The target is a PIN domain protein from Candidatus Lokiarchaeota: MNYKYVLDSFAWVEYAIGSNMGEFVEFLLNNADCFTPTIVIAELSDKFHRENQLKDWMLLYKFIKNATQTIPLSDNLAFQSGQQKTKLRENQHTGEKKIGLADAIIYQTSLNQEAKLVSGDDHFRNIKNVLYLKNMAKIKQEMKKIKEFKLRNNH

The starting design is an 89-residue minibinder: MASFERRMDRLYDLAEDLLEVVRDQGVSSDFIEDGADLLSDFLGEFRIYRRRRRAASSSSASSSDEFQYQLMLRLIRVLIYRLIRMMAR

In silico complex, binder last:
């Protein structure tokens, strides 16, 4: 059994550009079970089309489908997401940009998959089920956990 | 530069050797077949970019070309690793 992670648009962009945070995403792709909500695919599709990078998107899209399990917006997930958005907004500080429905769908996906959400979006920096990419101490701790797990299981 | 190019050439050769092994042993599952097909597609694209970079050595590659080249390298090395893991099971 491997650790499980949901990758959002922030995580995928960091991987695609090869940043330091993207190197951690690559580590997860190599060492854990990764999931991609289809709404994240829609966000990435929009971003790459707006930036006139369609060839890069076609390569990345094929890779996402091979390297992760894609999770569709099911009826049950859609039903759960409104309440999840309300919960997430109740914990926001005054003046913060309001968490949108897409973020709520992505977060609820991570709960339903029993996976941590991997993101660098500031909306998520203080949420328990989120592995926040900008917190380097947490990232290093997570890498150590995964490496130790794989050593104990001869993988 | 030369070290980077040598590592890229070795990665390409390893990936081609891996695909040859997959083809010689036959496909044992749809996951291995899909992974090998995708790796083959990416190697084809990578070979095209490698040829263009060598042909255009007197002029710098555009930032768009370099981005795509580096993206393809990142994707290829993960695909190689994943395919090896699937075959070893």
């Amino acid at each position: 059994m491997n650790y499980k992670y949901v990758l959002d648009s922030f995580a995928w962009v960091e991987y695609a550009i090869g940043s330091n945070m993207g190197e951690f995403v690559e580590f997860l792709l190599n060492n854990a079970d990764c999931f991609t909500p289809t709404i994240v695919i829609a966000e990435l599709s929009d971003k790459f089309h707006r930036e006139n990078q369609l060839k890069d998107w076609m390569l990345l899209y094929k890779f996402i489908k091979n390297a992760t399990q894609t999770i569709p917006l099911s009826d049950n997930l859609a039903f759960q997401s409104g309440q999840q958005k309300t919960k997430l907004r109740e914990n926001q500080h005054t003046g913060e940009k309001k968490i949108g429905l897409a973020d709520a769908i992505i977060y609820q996906t991570s709960l339903n998959q029993e996976a941590k959400l991997v993101s660098g979006d500031d909306h998520f920096r203080n949420i328990k089920n989120v592995l926040y990419l900008k917190n380097m101490a947490k990232i290093k701790q997570e890498m150590k956990k995964i490496k130790e797990f794989k050593l104990r299981n001869n993988h | 530069m030369a070290s980077f190019e040598r590592r890229m050439d070795r990665l390409y050769d390893l990936a081609e050797d891996l695909l040859e092994v997959v083809r010689d042993q036959g496909v044992s599952s749809d996951f291995i077949e899909d992974g090998a097909d995708l790796l083959s597609d990416f190697l084809g694209e990578f070979r095209i970019y490698r040829r263009r970079r060598r042909a255009a050595s007197s002029s710098s590659a555009s930032s768009s070309d370099e981005f795509q080249y580096q993206l393809m390298l990142r994707l290829i090395r993960v695909l190689i690793y994943r395919l090896i893991r699937m075959m070893a099971r």

The site is mostly helical. Target Tyr15, Ala16, Ile17, Leu59 and Phe63 offer a hydrophobic surface, accompanied by polar residues such as Glu26, Asn30, Lys55, Asp56 and Asn66. The binder lays helix 3 across it, with support from helix 2.

All structures and binding changes here are computed predictions, not measurements. Each trial mutates the parent, the best binder so far, and is compared with it. Residues belong to the binder unless marked as the target's.

## Trial 1: E20D and R85A

In complex with the target, the E20D and R85A variant is predicted to have higher affinity. Arg85, on helix 3, hydrogen-bonds to the backbone of target Asn30 but sits near the positive charge of target Lys150. Alanine removes both interactions, so relief of repulsion may outweigh the lost bond. Position 20, on helix 1, makes no steady contact, though its contribution cannot be separated. Both mutations are kept.

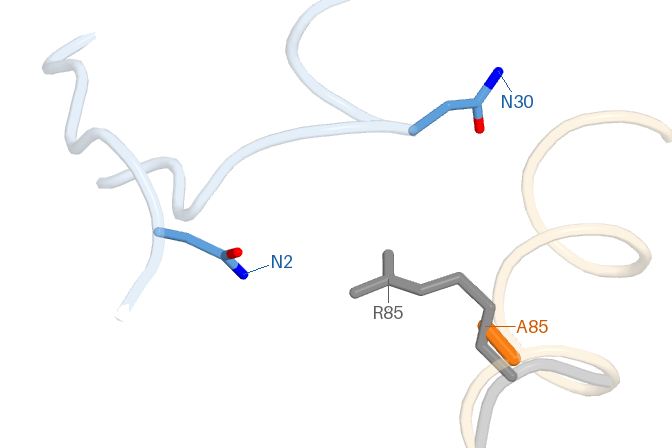
R85A is shown with target Asn2 and Asn30, with the old side chain gray, the new one orange and target residues blue. These views use one predicted model apiece and draw its polar contacts as dashes; the discussion ignores those that don't recur across predictions.

## Trial 2: Y81H and R82K

Once Y81H and R82K are made, the binder is expected to grip the target more loosely. On helix 3, His81 still lies against target Asn30 and adds a hydrogen bond to it. However, the parent's Arg82 bonds to the backbones of target Leu29 and Ala67, whereas lysine keeps only the Leu29 bond. Arginine's broad guanidinium group may bridge the two better. The parent stays.

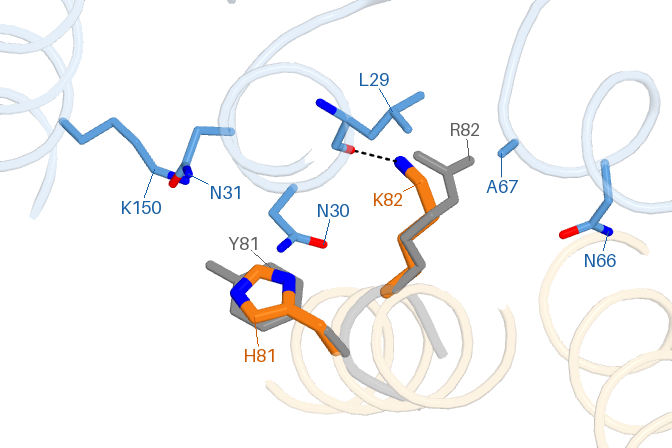
Y81H and R82K are shown with target residues including Leu29, Asn30 and Ala67.

## Trial 3: R52E, Y69F and Y81H

Modeled together, R52E, Y69F and Y81H appear to impair binding. Positions 52 and 69, on helices 2 and 3, have no steady target contact. His81 again bonds to target Asn30, while Arg82 loses its bond to target Leu29. Two setbacks now share Y81H, suggesting that histidine suits this spot less well despite its extra hydrogen bond. Nothing is kept.

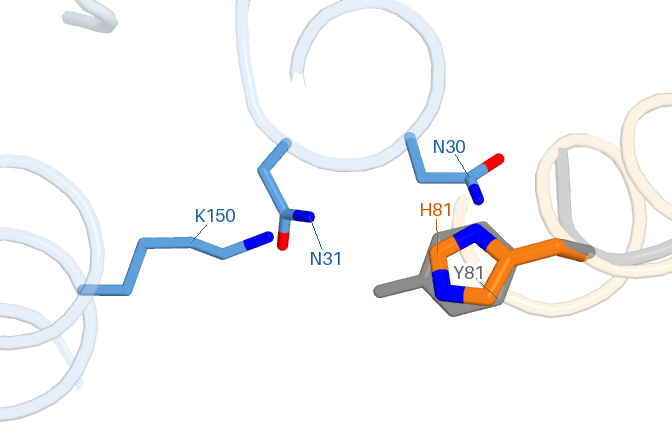
Y81H is shown with target Asn30, Asn31 and Lys150.

## Trial 4: F67Y, L79M and R82Y

Here is what F67Y, L79M and R82Y do: they sharply lower predicted affinity. All three alter the contact face of helix 3, where Phe67 rests against target Ala16, Ile17 and Asp56, Leu79 meets target Phe63, and Arg82 bonds to the target backbone. The variant cannot be placed reliably, so its contacts are unknown. Losing arginine's paired bonds is one plausible cause. The parent stays.

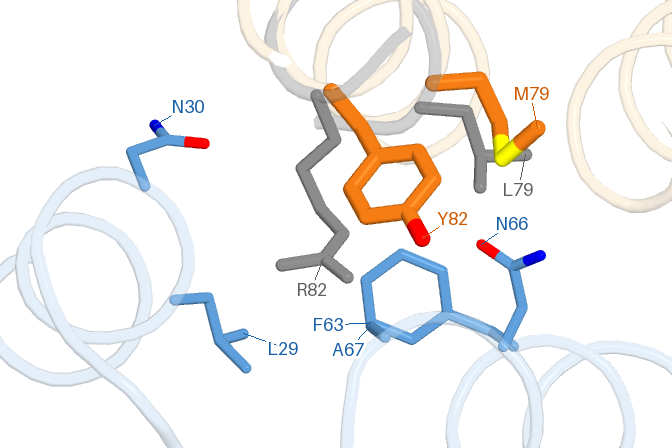
R82Y and L79M are laid onto the parent's pose near target Leu29, Phe63 and Ala67.

## Trial 5: Y12I, R47K and L75P

The Y12I, R47K and L75P variant shows greatly reduced predicted binding. Leu75, in the middle of helix 3, nestles among target Tyr15, Leu59, Leu60 and Phe63; proline only grazes the last. Proline also lacks the amide hydrogen a helix needs, and distortion could explain why neighboring Arg74 loses bonds to the target backbone. Positions 12 and 47 make no steady contact. All three mutations are dropped.

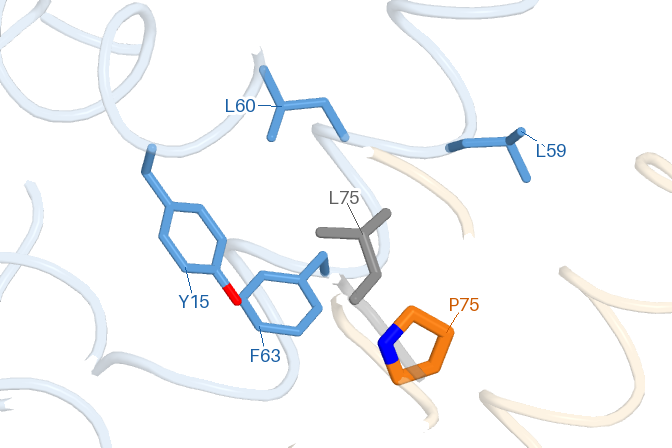
L75P is shown with target Tyr15, Leu59, Leu60 and Phe63.

## Trial 6: G35S, R50L and M72L

According to the prediction, G35S, R50L and M72L increase binding. On helix 2, Gly35 only brushes target Asn66, whereas serine, with its small hydroxyl side chain, hydrogen-bonds to it. Leu72 preserves methionine's hydrophobic contact with target Leu59, and position 50 stays off the interface. Elsewhere, Gln68 gains a bond to target Asp56. The serine bond plausibly helps, but no mutation is isolated. All three carry forward.

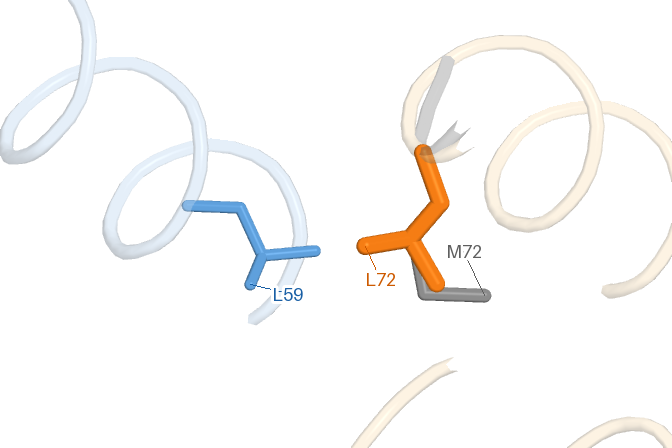
M72L is shown with target Leu59.

## Trial 7: D41E, Q68Y and A85E

For the bound complex, D41E, Q68Y and A85E are predicted to be strongly affinity-reducing. In the parent, Gln68 on helix 3 touches target Lys55 and hydrogen-bonds to target Asp56, while Asp41 and Ala85 have no steady partners. The variant finds no dependable binding position, so contacts cannot identify the cause. The parent stays.

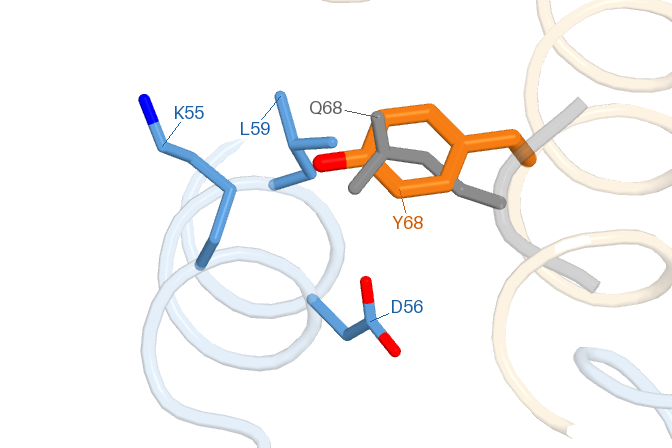
Q68Y is shown with target Lys55, Asp56 and Leu59.

## Trial 8: D34A and A85E

With D34A and A85E, the binder is expected to hold on about as tightly as the parent. Position 34, on helix 2, merely skims target Asn66 as either residue, and Glu85 finds no steady partner. Both positions seem peripheral, making A85E alone an unlikely explanation for trial 7. Neither mutation is kept.

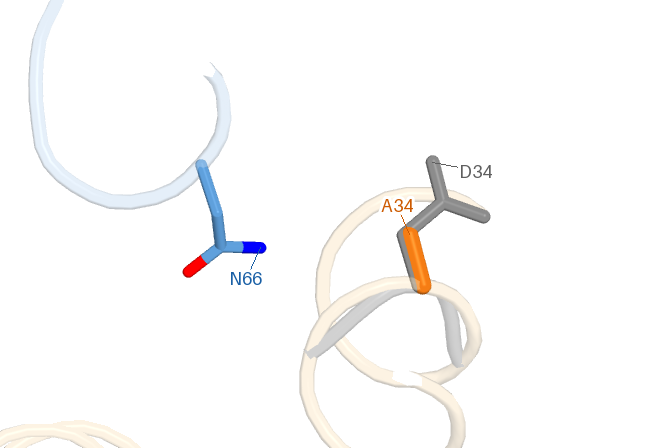
D34A is shown with target Asn66.

## Trial 9: D34N, L72I and R77P

The mutations modeled here are D34N, L72I and R77P, and they appear to impair binding severely. Pro77 removes the salt bridge from Arg77 to target Glu26 and probably disturbs helix 3, since Val78 and Arg82 also lose contacts. The other changes look milder: Ile72 still meets target Leu59, and Asn34 gives up only a glancing touch. The parent stays.

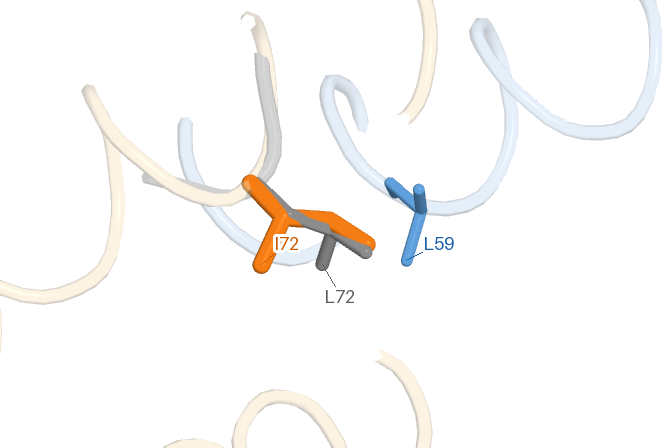
L72I is shown with target Leu59.

## Trial 10: V27E, Q68Y and I84R

The effect of V27E, Q68Y and I84R is to raise predicted affinity. Tyr68 trades glutamine's hydrogen bond for broader packing across target Lys55, Asp56 and Leu59, and Leu71 now reaches that same leucine. This may outweigh losses elsewhere, including the salt bridge from Glu45 to target Lys55. Loop position 27 and helix 3 position 84 make no steady contact, but could act indirectly. All three carry forward. Since Tyr68 is tolerated here, trial 7 probably reflects D41E or that particular combination.

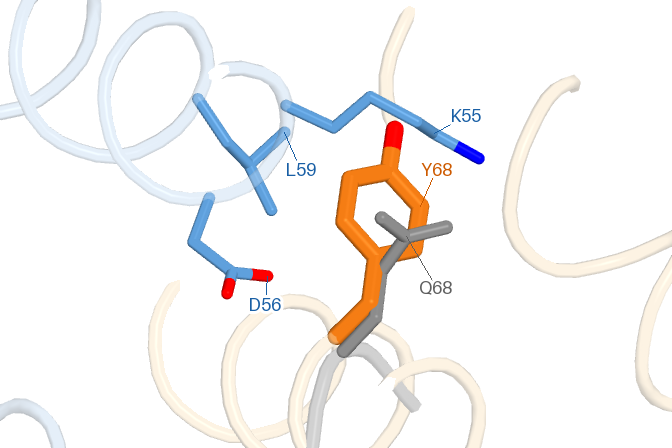
Q68Y is shown beside target Lys55, Asp56 and Leu59.

## Trial 11: F67K, R74I and V78D

The F67K, R74I and V78D variant shows far weaker computed binding, with no trustworthy placement. In the parent, Arg74 hydrogen-bonds to the backbone of target Tyr15 and Ala16, and Val78 sits against target Tyr15, Glu26 and Phe63. Isoleucine's side chain cannot donate hydrogen bonds, Asp78 would put negative charge beside a glutamate, and Lys67 replaces a hydrophobic ring. Any could contribute, and none is kept.

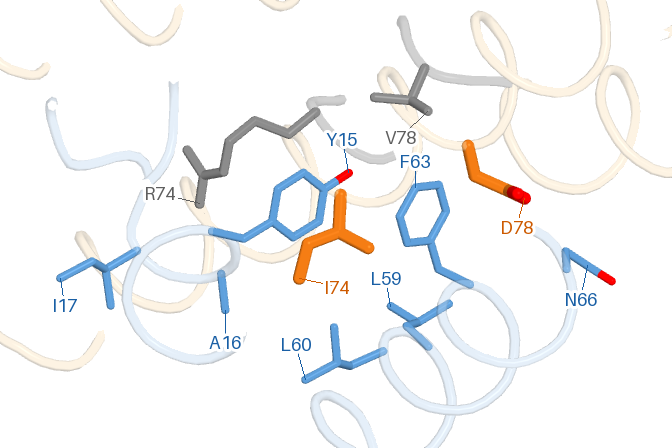
R74I and V78D are shown with target residues including Tyr15, Ala16 and Phe63.

## Trial 12: F67I and R74H

By prediction, F67I and R74H greatly decrease binding. No reliable complex emerges, leaving only the old contacts to reason from. Isoleucine is hydrophobic but lacks the flat ring of Phe67, and histidine may be too short to reach the target backbone as Arg74 does. The parent stays.

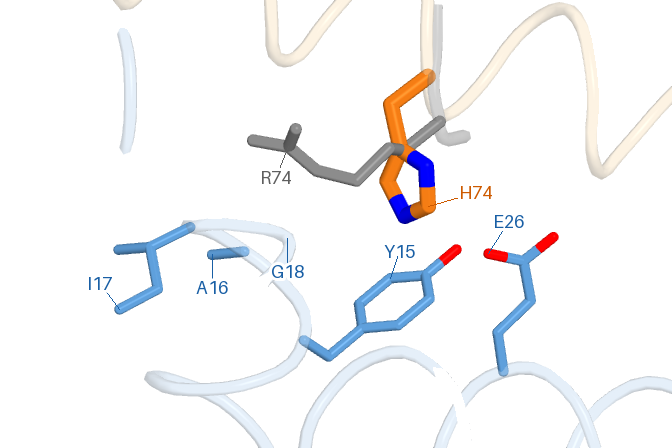
R74H is shown with target Tyr15, Ala16, Ile17, Gly18 and Glu26.

## Trial 13: R74L, L75M and Y81H

Against this target, R74L, L75M and Y81H amount to a large predicted loss of affinity. The variant's position is uncertain. Leucine removes the side-chain hydrogen bonding of Arg74, methionine puts a more flexible chain in the hydrophobic center, and histidine replaces a tyrosine now bonded to target Asn31. Suspicion of position 74 grows, though it has not changed alone. Nothing carries forward.

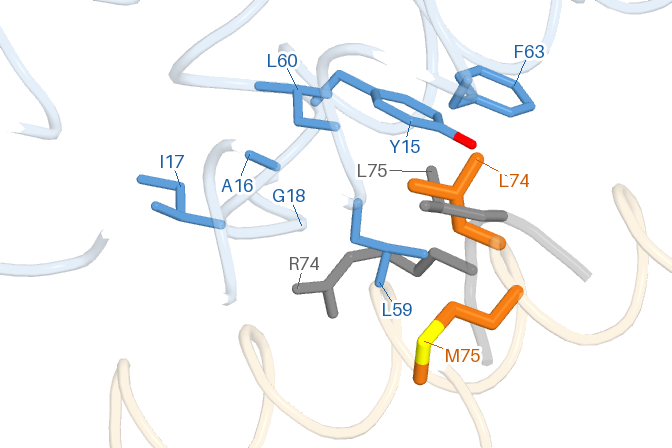
R74L and L75M are shown with target residues including Tyr15, Ala16, Leu59 and Phe63.

## Trial 14: S35Q and L75F

Once S35Q and L75F are made, the predicted grip is much looser. Gln35 loses serine's bond to target Asn66. Phe75 retains leucine's partners and adds target Leu60, but Leu38 and Phe42 on helix 2 lose contacts while helix 1 gains some. This suggests a shifted binder, perhaps because the ring is too bulky for the original fit. The parent stays.

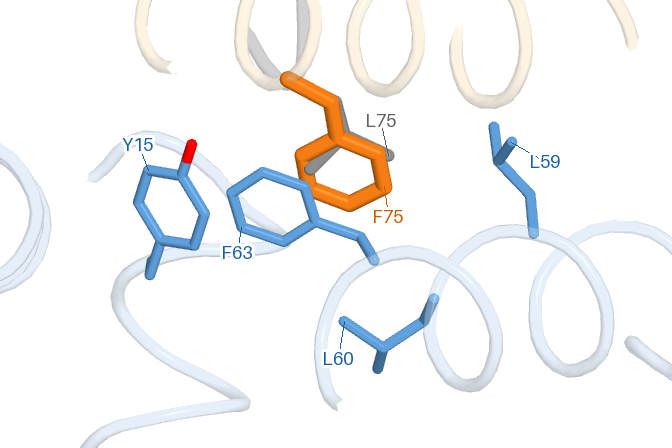
L75F is shown with target Tyr15, Leu59, Leu60 and Phe63.

## Trial 15: A61L and A85E

When A61L and A85E are modeled, they appear to leave binding essentially unaffected. Loop position 61 has no steady contact before or after. Glu85 only just reaches target Lys150, apparently too marginal an encounter for the opposite charges to help. Neither mutation is kept.

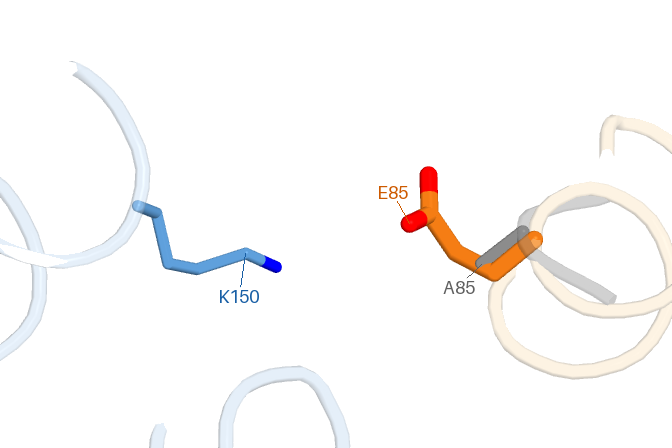
A85E is shown with target Lys150.

## Trial 16: F67K and Y68P

What F67K and Y68P do is lower predicted affinity steeply. The parent's two rings together cover target Ala16, Ile17, Lys55, Asp56 and Leu59, and neither replacement holds a steady contact. Leu71 also loses target Leu59. Lost aromatic packing, perhaps compounded by proline's backbone constraints, seems to release this end of helix 3. The parent stays.

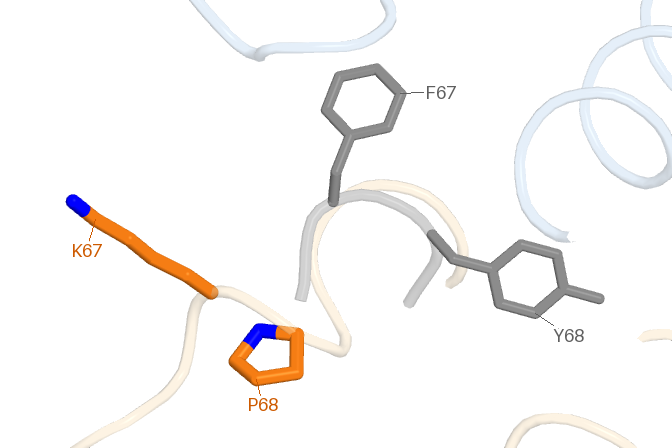
F67K and Y68P are shown with the parent laid onto the new pose and no target residue close enough to draw.

## Trial 17: S35E, F67N and Y68F

The S35E, F67N and Y68F variant shows reduced predicted binding. Phe68 keeps all of tyrosine's partners, suggesting that the ring does the packing there. In contrast, the small, polar Asn67 loses target Ala16, Ile17 and Asp56, and Glu35 no longer bonds to target Asn66. Those losses are the likelier causes. The mutations are dropped.

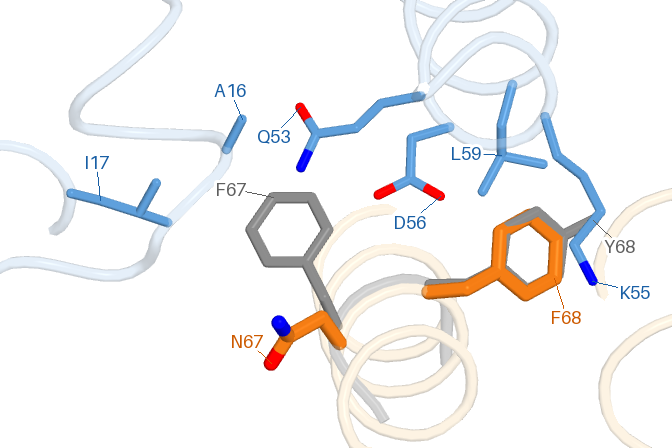
Y68F and F67N are shown with target residues including Ala16, Ile17, Lys55, Asp56 and Leu59.

## Trial 18: D34Y, R74L and R82V

According to the prediction, D34Y, R74L and R82V decrease binding substantially, and no convincing complex forms. Asp34 is peripheral in the parent, but both arginines bond to the target backbone, which leucine and valine side chains cannot do. Helix 3 probably loses two polar anchors at once. The parent stays.

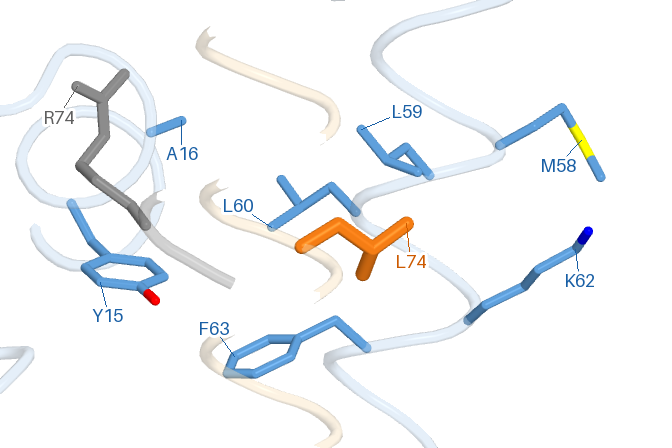
R74L is laid onto the parent's pose, with target residues including Tyr15, Ala16, Leu59 and Phe63.

## What the target favors

The best design comes from trial 10 and is predicted to bind far better than the start. It carries E20D, V27E, G35S, R50L, Q68Y, M72L, I84R and R85A.

Its sequence is: MASFERRMDRLYDLAEDLLDVVRDQGESSDFIEDSADLLSDFLGEFRIYLRRRRAASSSSASSSDEFYYQLLLRLIRVLIYRLRAMMAR

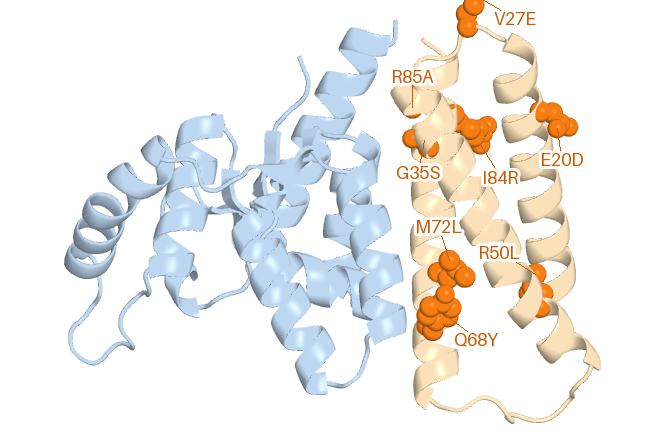
The final complex is shown with the target pale blue, the binder pale orange and side chains that differ from the start as orange spheres.

The predictions favor an unbroken helix 3 with a hydrophobic face. Aromatic rings at 67 and 68 cover the region around target Ile17 and Asp56. Leucines at 71, 72, 75 and 79, together with Val78, fit the surface formed by target Tyr15, Leu59 and Phe63. Helix 2 adds packing from Leu38 and Phe42, and a small hydrogen-bonding serine at 35.

Around this core, the predictions favor arginines at 74 and 82 for the target backbone, Arg77 for target Glu26, and Tyr81 beside target Asn30 and Asn31. Position 85 accepts alanine or glutamate, whereas positive charge near target Lys150 seems less welcome.

They disfavor proline in helix 3, polar or charged replacements at 67 and 78, extra bulk at 75, longer side chains at 35, histidine at 81 and loss of the anchoring arginines. Because every trial combines mutations, each single-position preference remains an inference.